Designing an antibody Fv against a BMC domain-containing protein

The target, a BMC domain-containing protein from Bacillota: MLNCELIHNPSPGSLQILKRKIHDRELAAYLETHRVEAVGLIQGQLAKILVAADIAEKVANVMVTEIAGSCPQHITMIAVFGSTSAVKVAIEAVQKRG

The starting antibody Fv: VH: EVQLVESGGGLVQPGRSLKLSCLASGSTFGIFVMKWIRQAPGKGLEWVASIDSKGDNTYYADTVKGRFTISRDNARNTLYLQMTSLRSEDTALYYCAAEKISSRLVYNLFWGPGTVVTVSS VL: EIVLTQSPTTMAASPGEKVTLNCLASSSVSVITWYQQKSGASPKLWIYGTSKLASGVPNRFSGSGSGTSYSLAISSMEAEDVATYYCLHMSSSGSWTFGAGTKLELK

Here is the predicted structure of the unmutated complex.
């Protein structure tokens, strides 16, 4: 089961929390050069999360990265960044899981 | 891929108004951040305005703020630039651009061929 | 508001010469992007993230810099490199600023 959440027009504070948990340097460059319209958060077991990341990148014009967490039990989270419409398309495709 | 075609350019007198349109071909128009970028004859590139994918947020260069309005109609796959109080320094080739953030972090713009605006007495 | 100053305004280089184009920001920035524009064509993304080459850009190109001082370099000039090169600052607030460009010509 994947837990999906959407943040529309994320606040500066929420972006700072997310930025500290992102180790991907390319996504950091994206955050420095773009205003973030939306963030999709998708959490679940590692195998399902890897599938979700692949689906999201294939179906929408989005940036996908892992969010570092404190849980070592193979529960992980990815963040999906892009336009509100692109992030919604990505989340819907992940939820439908074809 | 998105293909962009601008229209609505022409010769106008200072102080007058002109509305540019940019028609997009492709099923994904509504997910792109759209931009107007201009280039005066023999001069460099100048960003004019941007609009987010839903049209909720707009951004303008200081040189056009208060005079130009960017808007979009996602149902018609069309981007607009309403220009008012035109000045001679607004004379330029106006490009419509769609921002693609493709996989592997390659930032690119899809550009139209541009439409010419000439502001002259 | 960030102002980008590109130098030189125009440069000529012979085939095989090393070329360096400069971009100076009015205050410190974290990332500079470069565009190439050939006469009569739309601009093309050339270097992003300060130092990363866009798809299809030859390896003779490089980007570097930090703070206020950035550069685009060509290790060995070729005829196809004749173009105008623009540096660009993209702000996370949504605004863009281009430099005035450096026109690179074949000597």
């Amino acid at each position: 089961m994947l837990n999906c959440e959407l943040i529309h027009n994320p606040s500066p504070g929420s972006l700072q929390i997310l930025k500290r948990k992102i180790h991907d340097r390319e996504l950091a460059a994206y955050l420095e050069t773009h205003r973030v319209e939306a963030v999709g958060l998708i959490q679940g077991q590692l195998a399902k999360i890897l599938v979700a990341a692949d689906i999201a990148e294939k179906v929408a014009n989005v940036m996908v990265t892992e969010i570092a967490g404190s849980c070592p039990q193979h529960i992980t989270m990815i963040a999906v960044f892009g336009s509100t419409s692109a992030v919604k398309v990505a989340i819907e495709a992940v939820q439908k899981r074809g | 891929e998105v293909q962009l075609v601008e229209s609505g350019g022409g010769l106008v007198q200072p102080g007058r108004s002109l509305k540019l349109s940019c028609l997009a071909s492709g099923s994904t128009f509504g997910i792109f951040v759209m931009k107007w970028i201009r280039q005066a004859p023999g001069k460099g590139l100048e960003w004019v305005a941007s609009i987010d994918s839903k049209g909720d947020n707009t951004y303008y260069a200081d040189t056009v703020k208060g005079r130009f309005t960017i808007s979009r109609d996602n149902a018609r796959n069309t981007l607009y630039l309403q220009m008012t109080s035109l000045r001679s320094e607004d004379t330029a080739l106006y490009y419509c651009a769609a921002e693609k953030i493709s996989s592997r972090l390659v930032y690119n713009l899809f550009w139209g061929p541009g439409t010419v605006v000439t502001v002259s007495s | 508001e960030i102002v980008l100053t590109q130098s030189p305004t125009t440069m000529a280089a012979s085939p095989g010469e090393k070329v360096t184009l400069n971009c100076l920001a009015s205050s410190s920035v974290s990332v500079i992007t470069w565009y190439q524009q050939k006469s009569g064509a739309s601009p093309k993304l050339w270097i992003y993230g300060t130092s990363k080459l866009a798809s299809g850009v030859p390896n003779r190109f490089s980007g570097s810099g930090s703070g206020t001082s950035y550069s685009l370099a060509i290790s060995s000039m070729e005829a196809e490199d004749v173009a105008t090169y623009y540096c660009l600052h993209m702000s996370s607030s949504g605004s863009w600023t281009f430099g005035a460009g450096t026109k690179l010509e074949l000597k």

Binder residues carry H: for the heavy chain or L: for the light chain, and numbering is sequential along each chain rather than by an antibody scheme. Target residues have no prefix, so H34 is a target histidine.

The site includes a helix bearing E26, Y30, E32 and T33, the following loop with H34, R35 and E37, and patches around N9, N61 and S83. At the start, CDR-H2 meets R35 and E37, CDR-H3 reaches Y30, H34 and N61, and the light chain lies against the helix.

All structures and outcomes here come from computer prediction, with nothing measured at the bench. Each variant is built from, and compared with, the best so far, called the working design.

Q: What comes of I to E at position H:31 in CDR-H1, with S to T at position L:91 in CDR-L3?

A: The variant ranks better and becomes the working design. H:I31 only grazes N61 and the glutamate has no lasting contact, while L:91 stays loosely beside E32, T33 and H34. Elsewhere, H:L105 gains packing against L27 and Y30, so the benefit may be indirect. Neither swap can be credited alone.

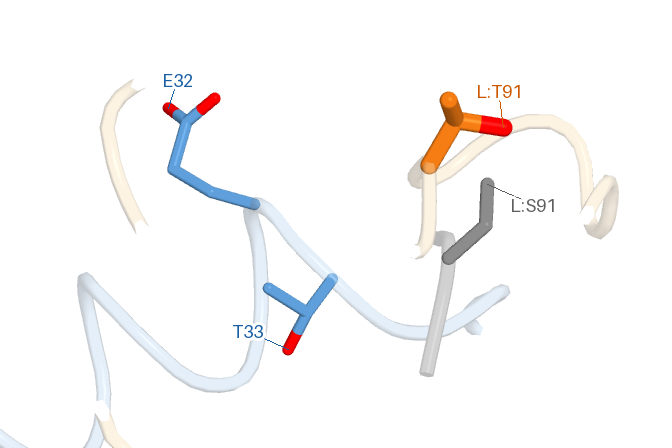
S to T at position L:91, with the old side chain gray, the new one orange, and target residues E32 and T33 blue. Throughout, dashed lines are the polar contacts of just the one model drawn; the discussion ignores those that don't recur across predictions.

Q: How does Y to M at position H:107 in CDR-H3 fare alongside M to S at position L:90 and S to Y at position L:92 in CDR-L3?

A: It ranks far worse and is dropped. In the working design, H:Y107 rests against Y30 and H34, L:M90 against T33, and L:S92 shares a backbone hydrogen bond with E32. The variant cannot be placed reliably on the target, so disruption of this patch is only an inference.

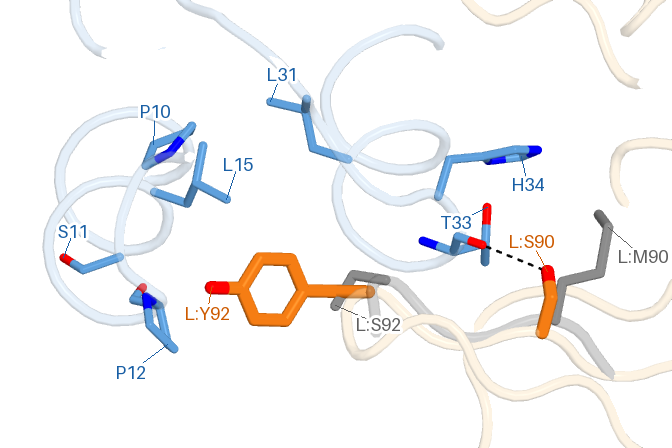
S to Y at position L:92 and M to S at position L:90, with target residues including L31, T33 and H34.

Q: What about S to R at position H:53 in CDR-H2, plus S to G at position H:102 and Y to H at position H:107 in CDR-H3?

A: A much weaker binder is expected, so the working design stays. H:S53 hydrogen-bonds to E37 through both backbone and side chain, H:S102 brushes N61 and M63, and H:Y107 covers Y30 and H34. The new contacts are too uncertain to read. Arginine might attract E37, but it may be too long for the serine's place.

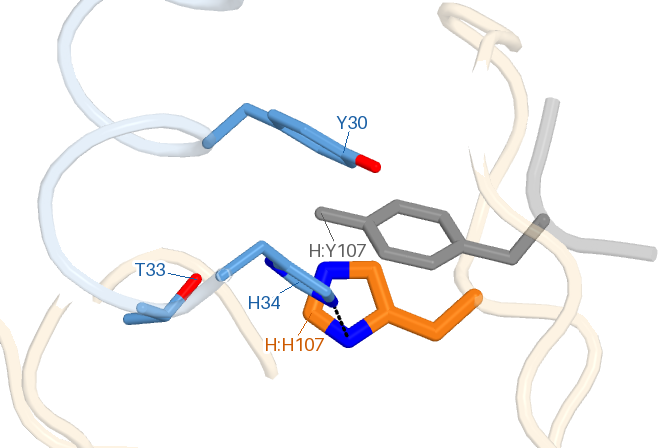
Y to H at position H:107, beside target Y30, T33 and H34.

Q: What follows from V to N at position H:33 in CDR-H1, with E to L at position H:99 and I to N at position H:101 in CDR-H3?

A: This set ranks far worse and is discarded. No dependable pose emerges. H:V33 has little contact with E37 to lose, but leucine cannot replace the hydrogen bond from H:E99 to H34. Asparagine is also probably a poor substitute for the nonpolar packing of H:I101 against Y30, M63 and G82.

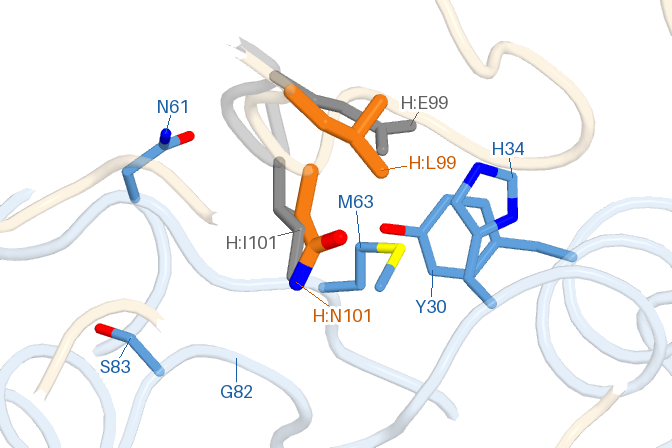
I to N at position H:101 and E to L at position H:99, overlaid on the earlier design's pose near target Y30, H34, N61 and M63.

Q: How does the design respond to S to H at position H:53, M to Y at position L:90 and S to H at position L:92?

A: It ranks far worse, and none of the swaps is kept. Rings replace the residues that meet E37, T33 and E32, respectively. Crowding is a plausible cause, though the modelled placement is too doubtful to show it.

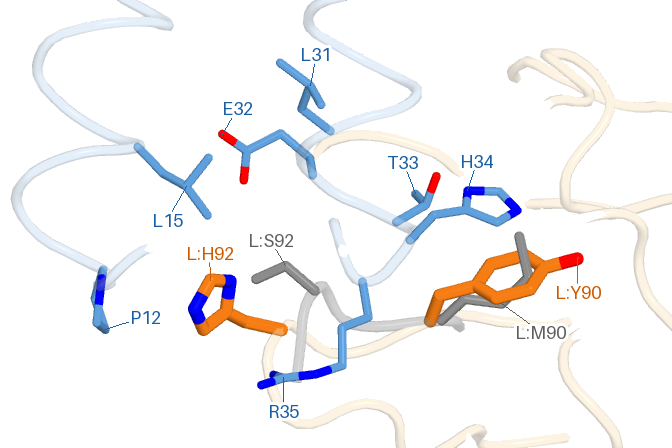
S to H at position L:92 and M to Y at position L:90, overlaid on the earlier design's pose near target E32, T33 and H34.

Q: What happens with F to Y at position H:32 and V to T at position H:33 in CDR-H1, plus K to E at position H:54 in CDR-H2?

A: The variant is expected to be a stronger binder, and all three swaps carry forward. H:K54 lies against T84, near the like charge of K88, whereas glutamate hydrogen-bonds to the backbone and side chain of S85. H:32 still makes no lasting contact, and H:33 still skims E37. Elsewhere, H:D56 gains a hydrogen bond to H8 and H:I101 loses its packing with Y30. The charge reversal is a likely contributor, but it is not tested alone.

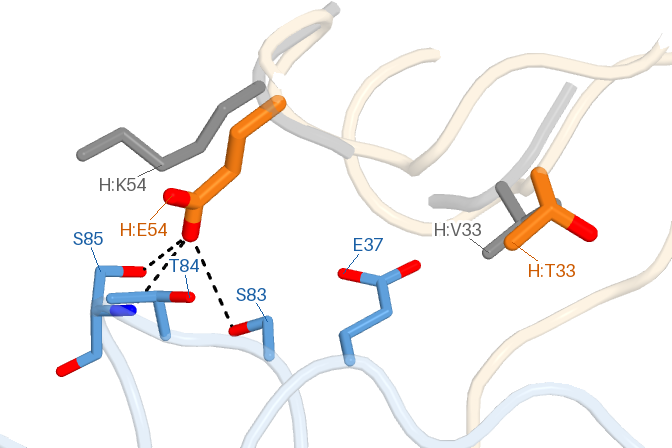
K to E at position H:54 and V to T at position H:33, with target E37, S83, T84 and S85.

Q: What is the effect of S to R at position H:102 with S to F at position L:92?

A: The pair ranks far worse and is set aside. Arginine gives up the serine's light contact with N61 and M63. Phenylalanine, like the serine before it, only skirts the stretch from L31 to R35. The hydrogen bond from H:E99 to H34 also disappears, suggesting that the added bulk disturbs the fit.

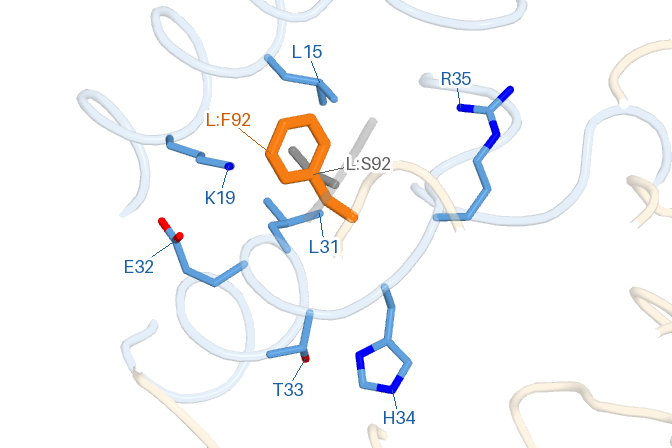
S to F at position L:92, with target residues including K19, L31, E32 and H34.

Q: And S to A at position L:92 on its own?

A: It ranks about the same, so serine stays. Where serine makes only glancing contacts, alanine forms a backbone-to-backbone hydrogen bond with E32. That bond needs no hydroxyl, and a small side chain seems sufficient here.

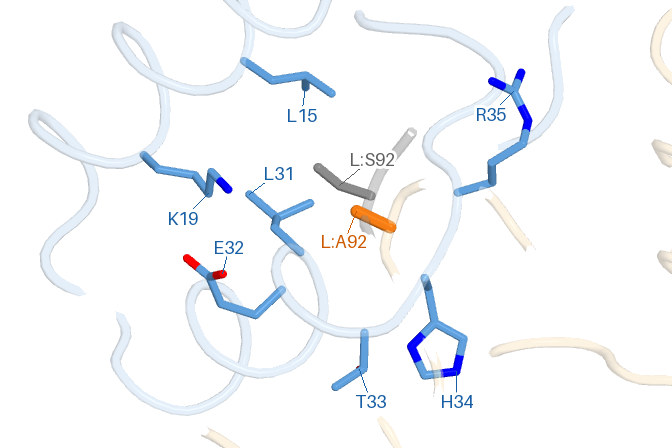
S to A at position L:92, with target residues including L31, E32 and H34.

Q: What does V to P at position H:106 in CDR-H3 do?

A: The design ranks better, and proline joins the working design. Neither residue holds a steady contact with the target at this stage. However, H:S102 gains packing against V62 and a hydrogen bond to the F81 backbone, and H:E54 settles against S83. Proline restricts the backbone, so it may favor a loop shape that suits the site.

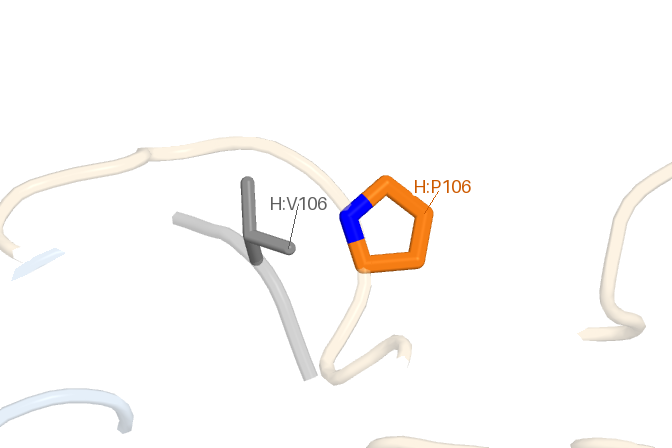
V to P at position H:106, with no target residue near enough to draw.

Q: How does S to G at position L:93 in CDR-L3 fare?

A: The ranking is essentially unchanged, and the swap is not adopted. Both residues merely brush R35, so the serine side chain appears to contribute little.

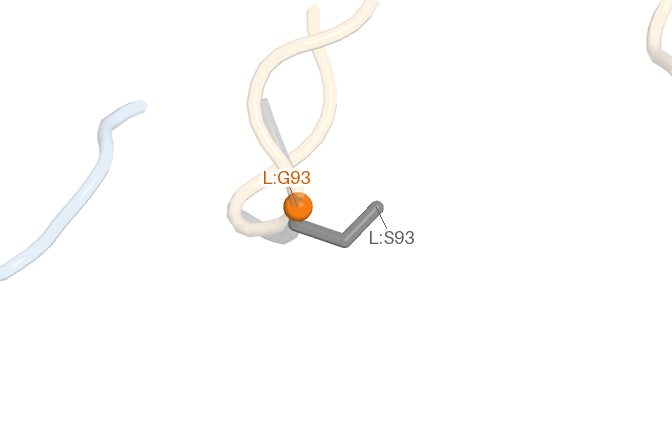
S to G at position L:93, with no target residue within drawing range.

Q: What comes of D to V at position H:56 in CDR-H2, I to F at position H:101, and G to S at position L:94 in CDR-L3?

A: This variant is expected to be a much weaker binder and is dropped. Valine loses the hydrogen bond to H8, while L:94 remains at the fringe of R35. Phenylalanine keeps the backbone bond to N61 but trades packing with E37 and S83 for Y30, M63, F81 and G82. H:E54 switches from S83 and S85 to H8 and T84, so the ring's new contacts may come at a cost elsewhere.

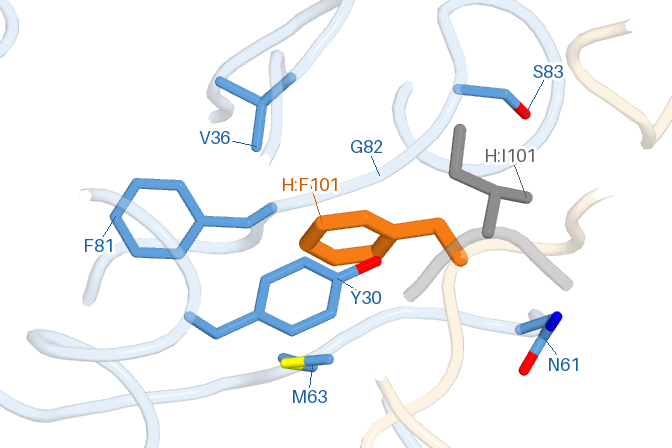
I to F at position H:101, with target residues including Y30, M63, F81 and G82.

Q: What about E to Q at position H:54 and N to S at position H:57 in CDR-H2, with M to H at position L:90?

A: Together they rank far worse, leaving the working design as it is. Glutamine loses the hydrogen bonds to S83 and S85, perhaps because those hydroxyls prefer a charged acceptor. The shorter serine loses the bond to N9, while histidine preserves packing against T33. In CDR-H3, H:S102 lets go of F81, and H:R104 of D24 and V64.

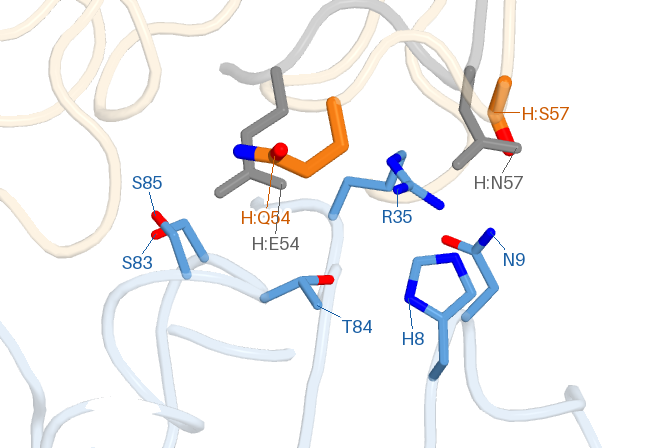
E to Q at position H:54 and N to S at position H:57, with target residues including N9, S83 and S85.

Q: What follows from I to R at position H:101 and Y to N at position H:107, plus S to A at position L:30 in CDR-L1?

A: The result ranks far worse and is not kept. Arginine gains a salt bridge with E37 and a hydrogen bond to the R35 backbone, but the isoleucine's links to N61 and S83 go. Asparagine hydrogen-bonds to H34 in place of the tyrosine's packing with Y30 and H34. L:30 loses a faint contact with E32, and H:S102 loses its hold on M63 and F81. The new polar bonds apparently cannot repay these losses.

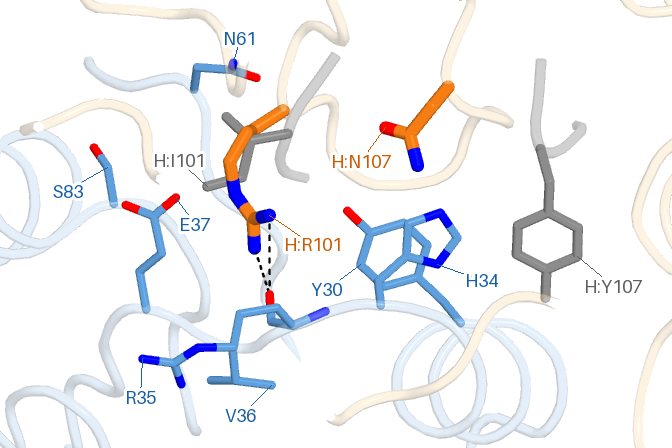
I to R at position H:101 and Y to N at position H:107, with target residues including Y30, H34, R35 and E37.

Q: How does the design respond to T to Q at position H:33, R to N at position H:104 in CDR-H3, and S to T at position L:93?

A: It ranks about level, and the working design stands. Glutamine reaches further than threonine, packing and hydrogen-bonding with R35 and E37. Asparagine gives up the arginine's salt bridge with D24, packing with M63 and bond to the V64 backbone. L:93 still only grazes R35. Gains and losses may cancel.

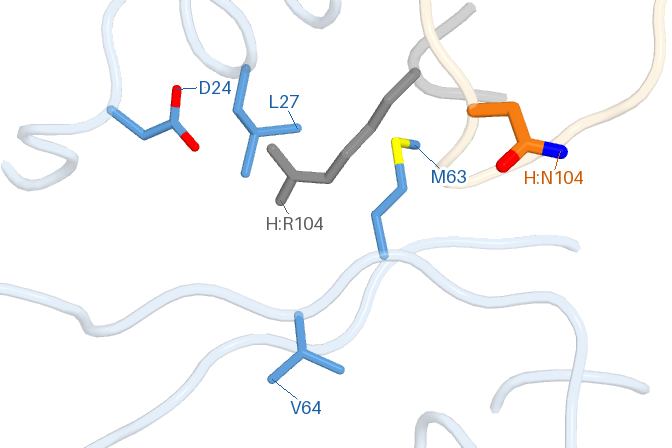
R to N at position H:104, with target D24, L27, M63 and V64.

Q: What happens with S to T at position H:53 and Y to D at position H:59 in CDR-H2, plus G to P at position L:94?

A: A stronger binder is expected, and this becomes the working design. Threonine keeps the serine's hydrogen bonds to E37 and adds packing. Aspartate replaces the tyrosine's hydrogen bond and packing at R35 with a salt bridge, and proline rests against R35, which glycine hardly reaches. H:N57 and the L:S93 backbone also engage R35. This closer fit may outweigh contacts lost between H:E54 and S83, H:D56 and H8, and L:V31 and T33, though each swap's share is unknown.

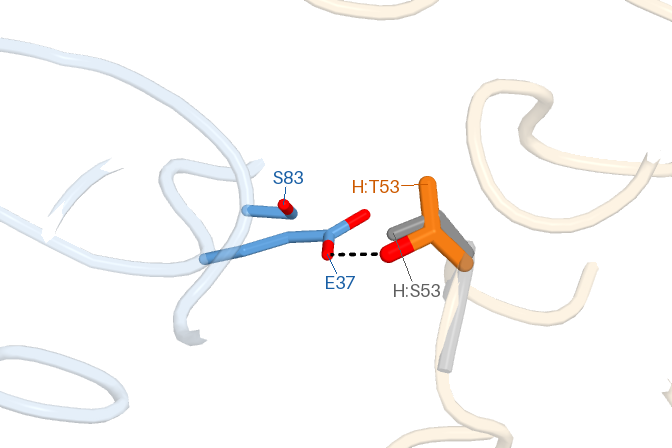
S to T at position H:53, with target E37 and S83.

Q: What does T to Q at position L:91 do?

A: It ranks worse, so threonine stays. Glutamine remains loosely near E32 and T33 but no longer brushes H34. L:M90 loses its packing against T33, and L:S93 its backbone bond to R35. The longer side chain may shift CDR-L3.

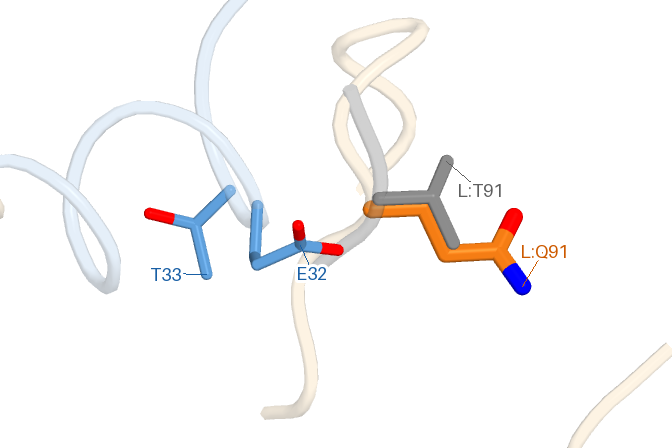
T to Q at position L:91, with target E32 and T33.

Q: How does N to Q at position H:57 fare?

A: Predicted binding is about the same, and asparagine is retained. Both amides lie against R35. Glutamine moves the hydrogen bond from N9 to R35 while still touching N9, which looks like an even trade.

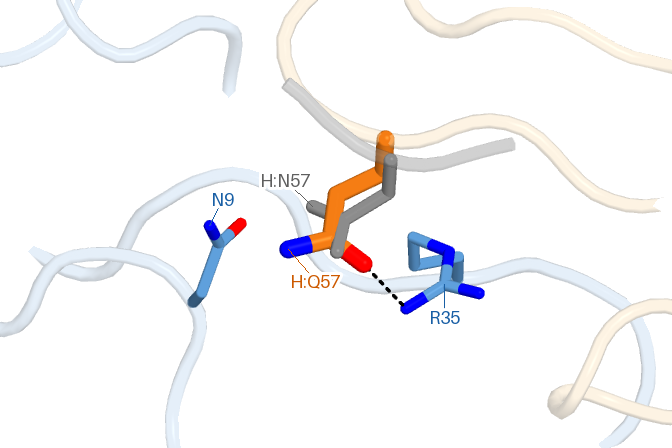
N to Q at position H:57, with target N9 and R35.

The best design overall ranks far better than the start and has a confidently predicted interface. It carries H:E31, H:Y32, H:T33, H:T53, H:E54, H:D59, H:P106, L:T91 and L:P94.

Its sequence: VH: EVQLVESGGGLVQPGRSLKLSCLASGSTFGEYTMKWIRQAPGKGLEWVASIDTEGDNTDYADTVKGRFTISRDNARNTLYLQMTSLRSEDTALYYCAAEKISSRLPYNLFWGPGTVVTVSS VL: EIVLTQSPTTMAASPGEKVTLNCLASSSVSVITWYQQKSGASPKLWIYGTSKLASGVPNRFSGSGSGTSYSLAISSMEAEDVATYYCLHMTSSPSWTFGAGTKLELK

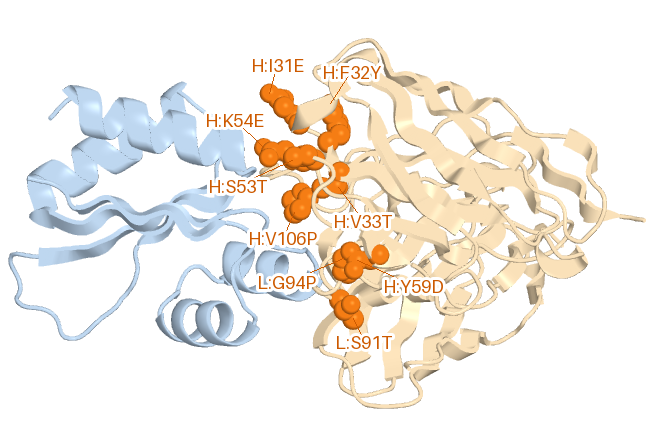
The whole final complex, with the target pale blue, the binder pale orange, and side chains that differ from the start as orange spheres.

Against this target, the predictions favor a polar CDR-H2: a small hydroxyl side chain at H:53 for E37, glutamate at H:54 for S85, an amide at H:57 between N9 and R35, and aspartate at H:59 for the charge of R35. In CDR-H3 they favor glutamate at H:99 for H34, isoleucine at H:101 and serine at H:102 near N61, and tyrosine at H:107 against T33 and H34. Proline at H:106 helps on its own, probably by shaping the loop, and lies against Y30 in the final model.

On the light chain, the favored design pairs L:K52 with E26 and sets methionine at L:90 against T33 and proline at L:94 against R35. Compact residues suit L:91 to L:93, where the main hydrogen bonds come from the backbone.

The predictions disfavor glutamine at L:91. They also argue against large side chains at H:53, rings at L:92, and replacing H:I101, H:Y107 or L:M90, although those warnings rest on combined swaps and cannot be pinned to single positions.